The starting design is an antibody Fv modelled against a largely acidic patch on the iron donor protein CyaY from Pajaroellobacter abortibovis.

Target sequence: MGRDMESIIYDRRVEDVFRRLDKGLEKVDCSLVDYNREEDVVKMTFRNGKQCVLNTRRAASQIWLAARAKGWHFSYDEASGQWIDGKHGRMELFSTIASIVQEESGLVLQWGE

Starting design: VH: QVQLVQSGAEVRKPGASVKVSCKASGDSFSESSFSWVRQAPGQGLEWMGGIILINGRTNYAQAFQGRVTITANESTSTAYMELSSLRSEDTAIYYCARHNVLNLGRDYWGAGTLVTVSS VL: DIQMTQSPSTLSASIGDRVTITCRASEGVSKGLAWYQQKPGKAPKLLIYKASKLKSGAPSRFSGSGSGTDFTLTISSLQPDDFATYYCQQYQNAPRTFGGGTKLEIK

The predicted pose of the binder on its target:
Amino acid sequence: MGRDMESIIYDRRVEDVFRRLDKGLEKVDCSLVDYNREEDVVKMTFRNGKQCVLNTRRAASQIWLAARAKGWHFSYDEASGQWIDGKHGRMELFSTIASIVQEESGLVLQWGE
Amino acid sequence: QVQLVQSGAEVRKPGASVKVSCKASGDSFSESSFSWVRQAPGQGLEWMGGIILINGRTNYAQAFQGRVTITANESTSTAYMELSSLRSEDTAIYYCARHNVLNLGRDYWGAGTLVTVSS
Amino acid sequence: DIQMTQSPSTLSASIGDRVTITCRASEGVSKGLAWYQQKPGKAPKLLIYKASKLKSGAPSRFSGSGSGTDFTLTISSLQPDDFATYYCQQYQNAPRTFGGGTKLEIK
Repeated sequence: MGRDMESIIYDRRVEDVFRRLDKGLEKVDCSLVDYNREEDVVKMTFRNGKQCVLNTRRAASQIWLAARAKGWHFSYDEASGQWIDGKHGRMELFSTIASIVQEESGLVLQWGE
Repeated sequence: QVQLVQSGAEVRKPGASVKVSCKASGDSFSESSFSWVRQAPGQGLEWMGGIILINGRTNYAQAFQGRVTITANESTSTAYMELSSLRSEDTAIYYCARHNVLNLGRDYWGAGTLVTVSS
Repeated sequence: DIQMTQSPSTLSASIGDRVTITCRASEGVSKGLAWYQQKPGKAPKLLIYKASKLKSGAPSRFSGSGSGTDFTLTISSLQPDDFATYYCQQYQNAPRTFGGGTKLEIK
């Protein structure tokens, strides 16, 4: 069985997410946010020892985020071109990460553009 | 402390399959990813594939796509690599490596399993 | 698959020398680059991860630098224990890939 078109599209969209995360976080002072990525898993560790973990759930076509004893399940929204978790009032992936980083480290992220 | 114990040396004929195991000790198995890396005599390291236990994702190097299967059993803390359609050039030492995706500085390797493919 | 080109393939040096080994990725891998040391008959041993972070317990004479596509491993003052083969590995994007290795020899 070859890969289907949905899997290919999902993989490309996830690659774009990781490229943007790397660009936005790789140069941040690691004493504020220690950003680590290994393949499709991201871990951010803050000074207080709290962690934010992001990983992919390919079978569900989602990106999962865990922080603050909470979990988000983002799905790609075709109309907006954004990754959205409807359970938390349609929170967008990058703004959610920025909110967590600001709360845990005080850093205000600029997502390039 | 983490230790990785690999299964013993194997001899196979061309066309057969081999399955190598890698039993991990210590805590944090579910935070691990496992890589399988081979090294033919006198040659460099070749990454074959791996499994990320946080999400169950497997990835394979293009050269092994379709011939290698990597699995893990969390209840026994054991990772497995199966290589099918063996050829003489598959004669190598096969290493398992355990990476902690939540602590990148924690990286552990097994002692290797010699697989010999000969007619 | 991202190709990792490592140079030189063999390096001869004397104890006390400063040595530099380079690794180039065919695509950007950000800081997702590790350096491994391997001695004959032994499994590889992690020295450096995230391009420049020294693994706990590794000698401070080892350092790494670089980001994106170009990376360097430096040994500031070569010791007898450092004669080995060194491999870079990118782990940012699956599948992971190793460089071809650099054999570091006495002389």

Residues are numbered sequentially along each chain, not by an antibody scheme. All structures and binding effects here are model predictions, and experiments might show otherwise.

The Fv sits around target Glu38 and Glu39. Light Arg96 forms salt bridges with both, light Tyr91 rests against Glu38, and heavy Asn59 hydrogen-bonds to Glu39. Around this centre, light Lys50 pairs with target Asp34, heavy Asn55 bonds to target Asp40, and heavy Leu102 lies against target Lys43 and Val53.

Heavy L102F is predicted to impair binding. The CDR-H3 leucine packs against target Lys43 and Val53 and makes a backbone hydrogen bond to Lys43, whereas the mutant has no reliable placement. A rigid aromatic ring may fit this surface less well than a smaller, branched side chain.

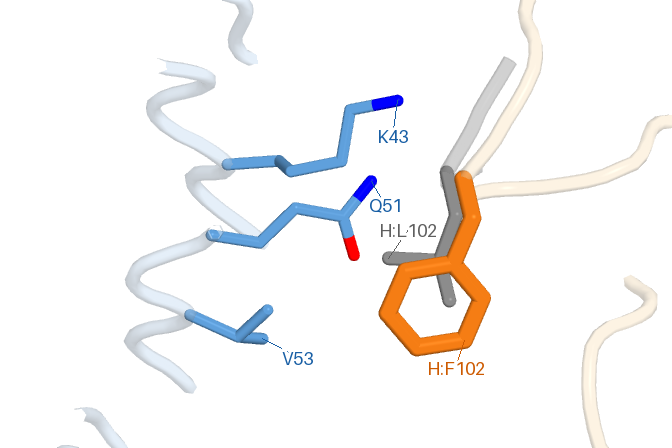
Heavy L102F near target Lys43, Gln51 and Val53, with the old side chain gray, the new one orange and target residues blue. Only one of the repeated predictions is pictured each time, with dashes for its possible hydrogen bonds; only those that persist from model to model count as bonds in the text.

Heavy V101T + light N93D leaves predicted affinity about the same. Heavy Thr101 packs against target Glu38, which valine only grazes, and light Asp93 turns a hydrogen bond with target Arg37 into a salt bridge. These plausible contacts bring no net benefit, and neither edit is kept.

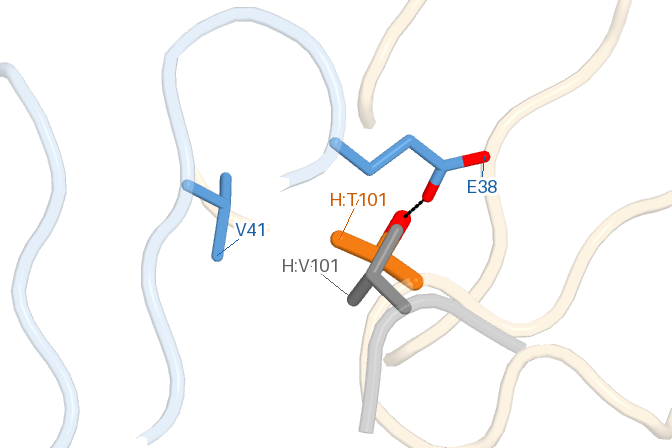
Heavy V101T beside target Glu38 and Val41.

With light S30L, predicted affinity is much lower. The CDR-L1 serine hydrogen-bonds to target Glu26, and the mutant's position on the target is uncertain. Leucine cannot donate that bond and would probably press a larger, nonpolar group against a carboxylate.

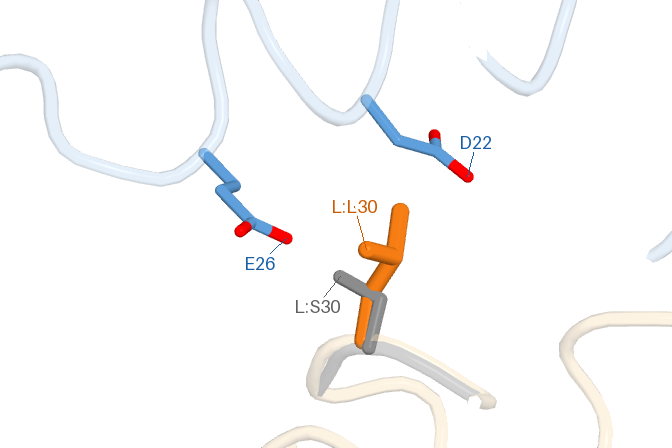
Light S30L overlaid on the earlier pose, with target Asp22 and Glu26.

Light Y91W is predicted to impair binding. This CDR-L3 tyrosine packs against target Glu38 and shares a main-chain hydrogen bond with target Glu39. No dependable pose emerges with tryptophan, whose wider ring may disturb the close approach of the two backbones.

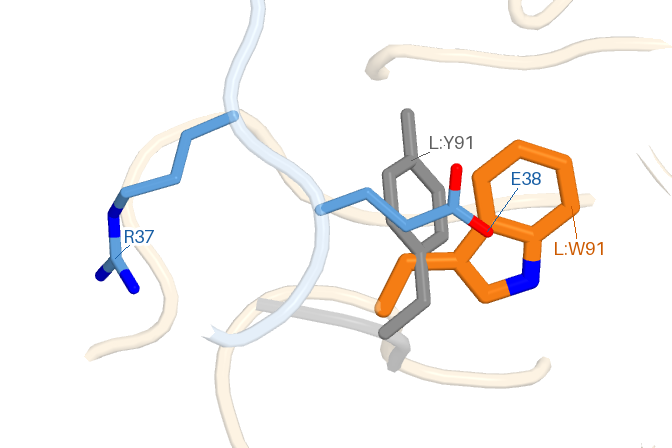
Light Y91W overlaid on the earlier pose, with target Arg37 and Glu38.

For heavy R57D + light R96L, predicted affinity is far lower. The heavy edit removes a positive charge close to target Arg58, while the light edit removes the salt bridges to target Glu38 and Glu39. Losing those bridges is a likely reason why the complex is poorly defined, although the two effects cannot be separated.

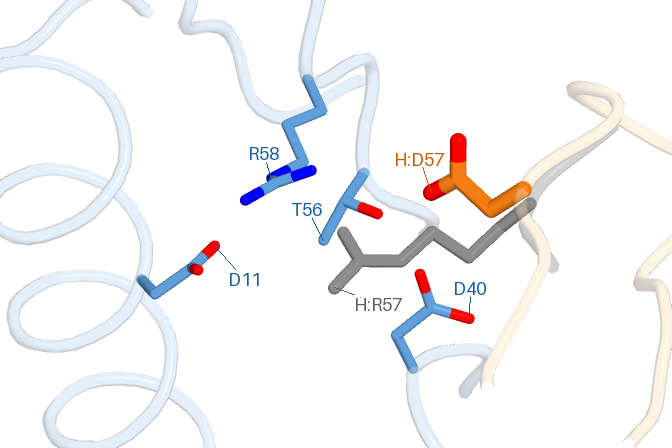
Heavy R57D overlaid on the earlier pose, with target Asp11, Asp40, Thr56 and Arg58.

Heavy H99N is predicted to improve binding. Histidine and asparagine alike only brush target Glu38, so direct contact does not explain the gain. Nearby heavy Val101 now packs against that glutamate, suggesting that the smaller residue lets CDR-H3 settle closer. This mutant becomes the best design so far, and H99N is carried forward.

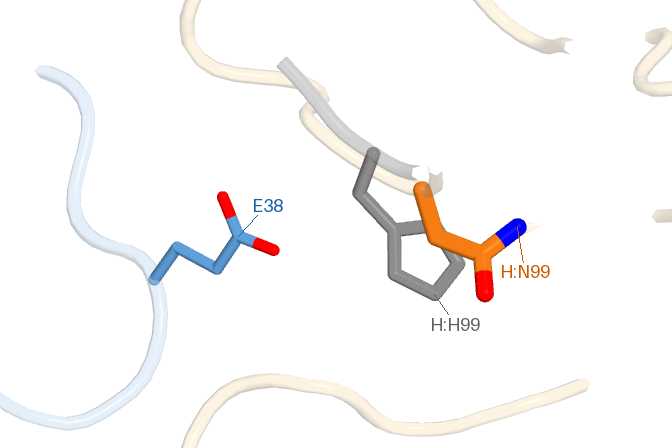
Heavy H99N beside target Glu38.

Adding heavy N99T + L102Y is predicted to impair binding severely. In the best design so far, heavy Asn99 lies at the margin of target Glu38, and heavy Leu102 packs against target Val41 and Lys43. The mutant cannot be placed reliably. A poorly fitting ring would agree with L102F, but the threonine may also contribute.

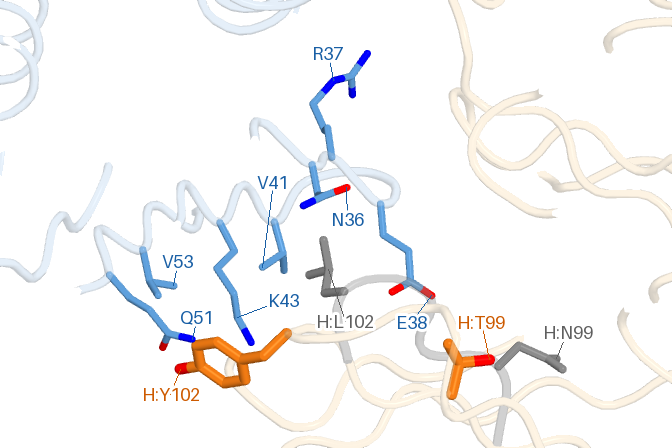
Heavy N99T + L102Y overlaid on the earlier pose, near target Glu38, Val41 and Lys43.

Heavy N55W gives much lower predicted affinity. The CDR-H2 asparagine hydrogen-bonds to target Asp40 and the backbone of target Thr56, and with tryptophan the binding mode is unresolved. A compact amide seems suited to this polar site, where an indole is unlikely to reproduce the same bonds.

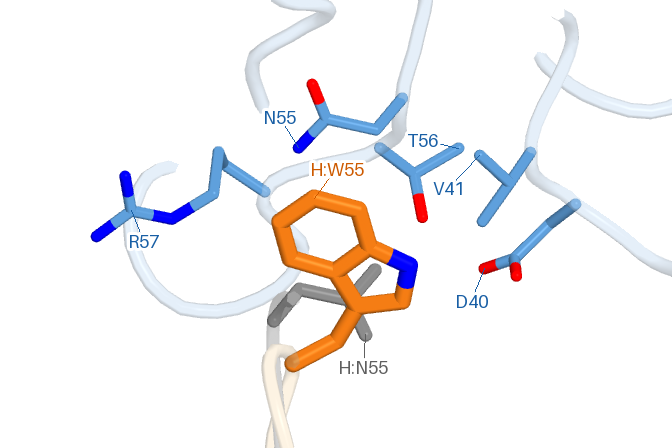
Heavy N55W among target Asp40, Val41, Thr56 and Arg57.

With light N93W, predicted affinity is lower. The asparagine by now only grazes target Arg37. Tryptophan makes no consistent contact with the target, and the Fv adopts a different pose. The local contacts do not show why it moves.

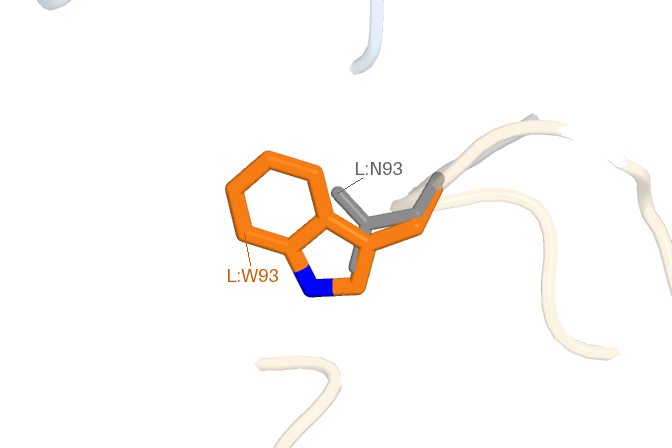
Light N93W, with the earlier binder overlaid on the new pose.

Heavy N100Y + L102T is predicted to impair binding. Heavy Tyr100 packs against target Glu38 and Val41, where asparagine has no lasting contact. Heavy Thr102 trades the leucine's contacts with target Val41 and Lys43 for packing against Asn36 and hydrogen bonding to Glu38. Heavy Asn55 also gains contact with target Arg57, and the heavy Val101 backbone bonds to target Glu38. These additions may fail to repay the lost leucine packing, though neither edit is tested alone.

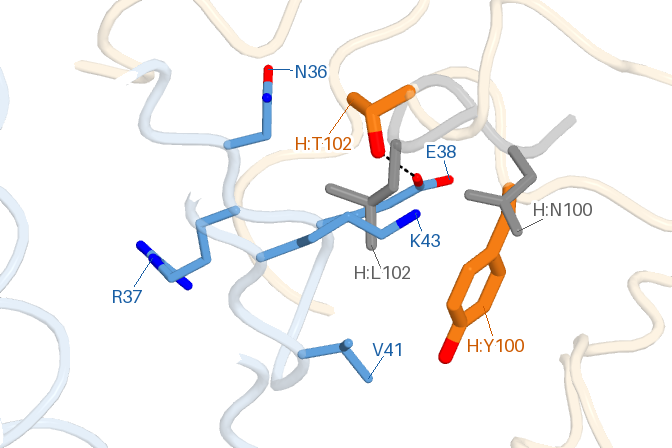
Heavy N100Y + L102T near target Asn36, Glu38, Val41 and Lys43.

Heavy S33F is predicted to impair binding greatly. In the best design so far, this CDR-H1 serine hydrogen-bonds to target Glu38. Phenylalanine removes the hydroxyl and probably crowds the glutamate, and the model finds no convincing arrangement for the complex.

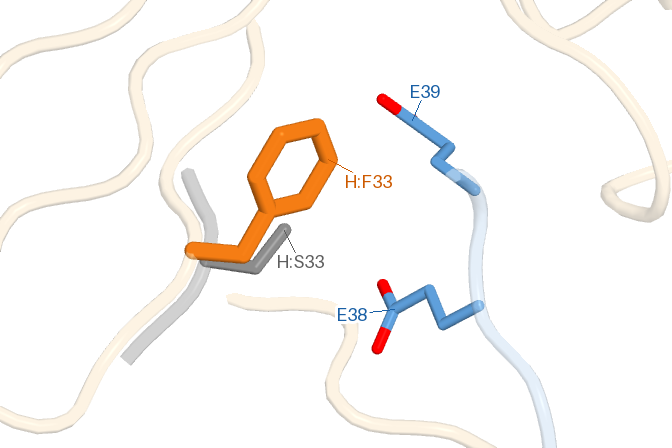
Heavy S33F overlaid on the earlier pose, with target Glu38 and Glu39.

For heavy L102R + light Q92W, predicted affinity is much lower, and the pose is in doubt. Arginine would put a positive charge where leucine meets target Val41 and Lys43. Tryptophan replaces a glutamine that bonds to target Asp22 and lies along target Arg37. Either edit, or both, could be responsible.

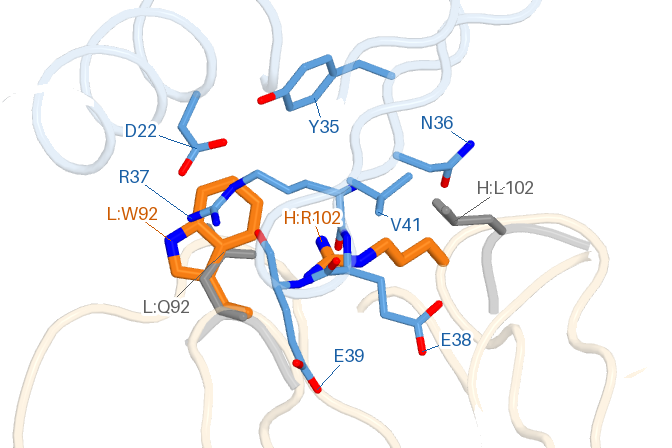
Heavy L102R + light Q92W overlaid on the earlier pose, near target Asp22, Arg37 and Val41.

Light Y91W, now in the presence of heavy H99N, is predicted to impair binding strongly. The tyrosine still shares its main-chain bond with target Glu39, and the mutant again lacks a trustworthy pose. The larger ring appears hard to accommodate in either background.

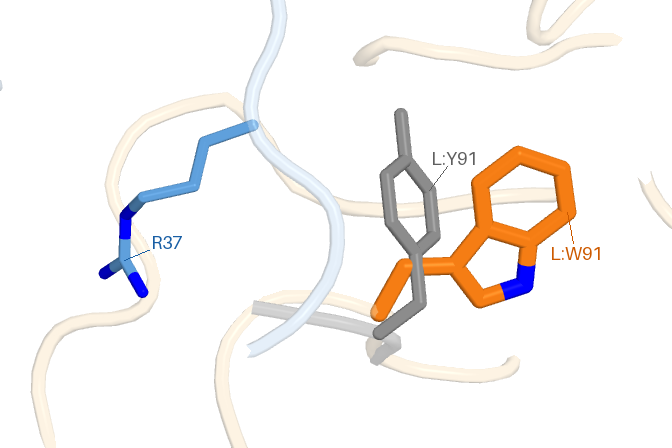
Light Y91W overlaid on the earlier pose, with target Arg37.

Light K53F leaves predicted affinity essentially unchanged. Phenylalanine packs against target Cys30, which the CDR-L2 lysine scarcely reaches, while heavy Val101 loses its packing against target Glu38. The gain and loss may offset each other, and the edit is not kept.

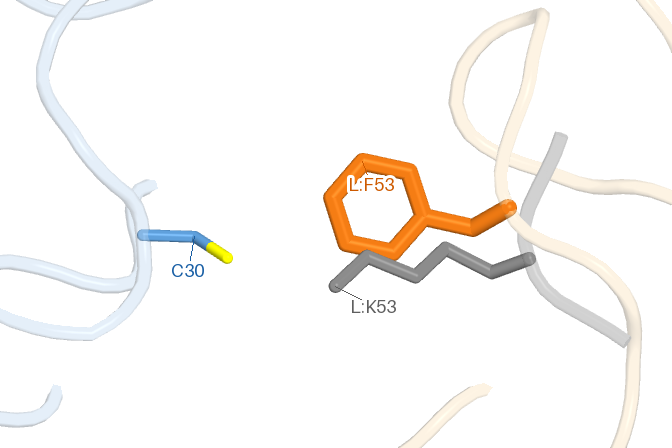
Light K53F beside target Cys30.

With light K50L, predicted affinity is far lower. This CDR-L2 lysine forms a salt bridge with target Asp34 and a hydrogen bond to the backbone of target Tyr35. Leucine's side chain can make neither, which probably explains why the mutant has no well-defined position.

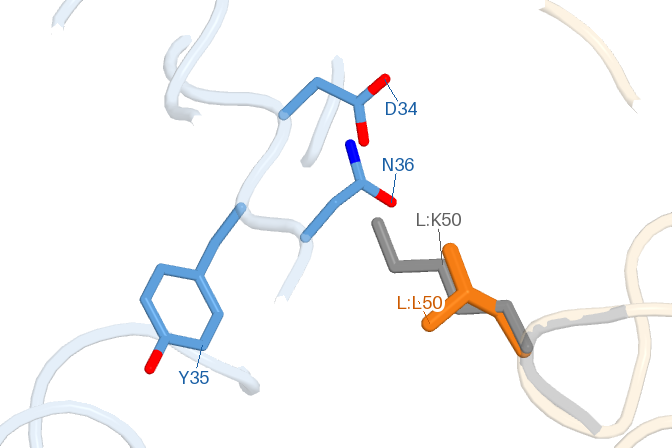
Light K50L overlaid on the earlier pose, with target Asp34, Tyr35 and Asn36.

Light N93Y is predicted to improve binding. Asparagine grazes target Arg37, and tyrosine only brushes target Arg37 and Glu39, so the contacts offer little explanation. Given N93W, an aromatic ring alone is evidently not enough. The edit joins heavy H99N in the best design so far.

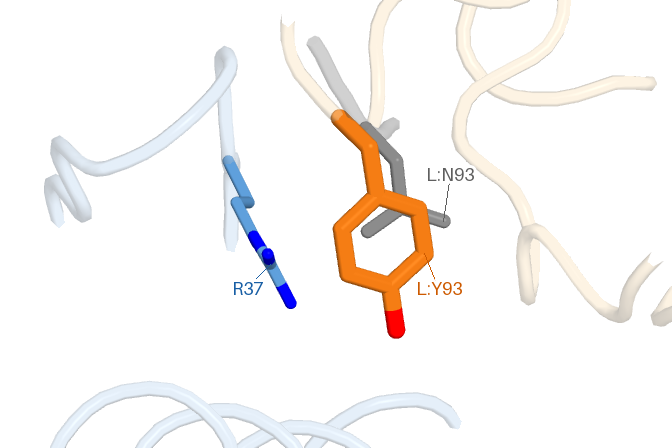
Light N93Y beside target Arg37.

With light Q92N + A94S added, predicted affinity is higher. Light Asn92 keeps the packing and backbone bond to target Arg37 but gives up the bond to target Asp22. Light Ser94 hydrogen-bonds to target Glu39, which alanine merely rests against. Elsewhere, light Ser30 engages target Asp22, the light Lys31 backbone bonds to target Glu26, and heavy Ile52 loses contact with target Val41. The rearranged polar contacts may suit the acidic surface better, but neither edit can be credited alone. Both are kept.

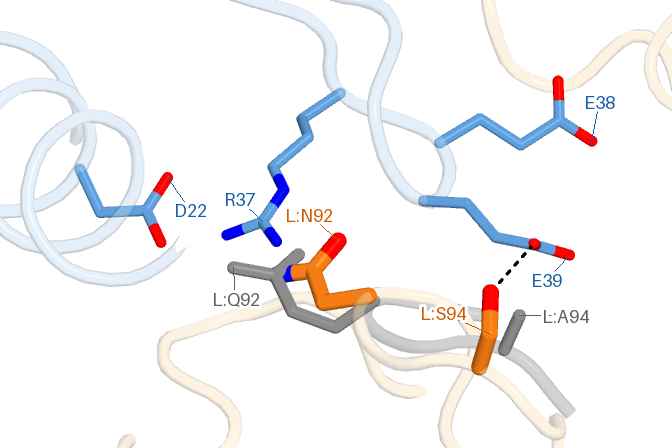
Light Q92N + A94S with target Asp22, Arg37, Glu38 and Glu39.

The best design overall carries heavy H99N and light Q92N + N93Y + A94S. Its predicted affinity is much higher than that of the starting design, and its interface is modelled with confidence. In this complex, light Tyr93 packs against target Glu15, and heavy Arg57 forms salt bridges with target Asp11 and Asp40 despite remaining near target Arg58.

Final design: VH: QVQLVQSGAEVRKPGASVKVSCKASGDSFSESSFSWVRQAPGQGLEWMGGIILINGRTNYAQAFQGRVTITANESTSTAYMELSSLRSEDTAIYYCARNNVLNLGRDYWGAGTLVTVSS VL: DIQMTQSPSTLSASIGDRVTITCRASEGVSKGLAWYQQKPGKAPKLLIYKASKLKSGAPSRFSGSGSGTDFTLTISSLQPDDFATYYCQQYNYSPRTFGGGTKLEIK

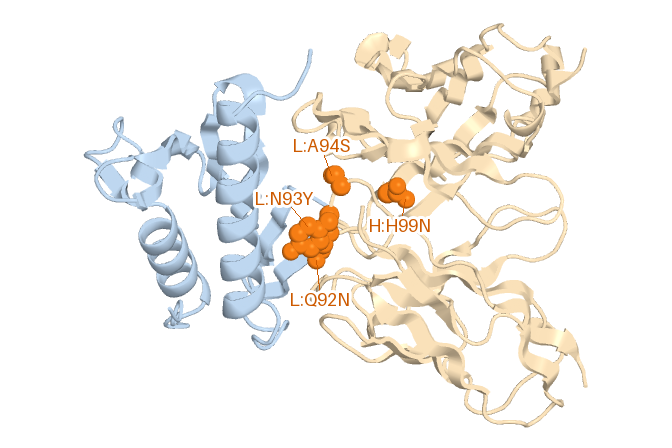
The final complex, with the target pale blue, the binder pale orange and side chains that differ from the start as orange spheres.

The predictions favor a binder that meets this target's carboxylates with positive charges and compact hydrogen-bond donors. Target Glu38 and Glu39 form the centre, held by light Arg96, Tyr91 and Ser94 and by heavy Ser33 and Asn59. Around them, the favored side chains are lysine at light 50 for target Asp34, serine at light 30 for target Asp22 or Glu26, and asparagine at heavy 55 for target Asp40 and Thr56. Leucine at heavy 102 supplies aliphatic packing near target Val41, and every mutant replacing it has lower predicted affinity.

The predicted gains come from positions bordering these anchors: asparagine at heavy 99, tyrosine at light 93, and asparagine with serine at light 92 and 94. The models disfavor exchanging polar anchors for hydrophobic side chains and placing tryptophan at light 91, light 93 or heavy 55. Extra contacts alone do not ensure higher predicted affinity, particularly when established ones are given up to make them.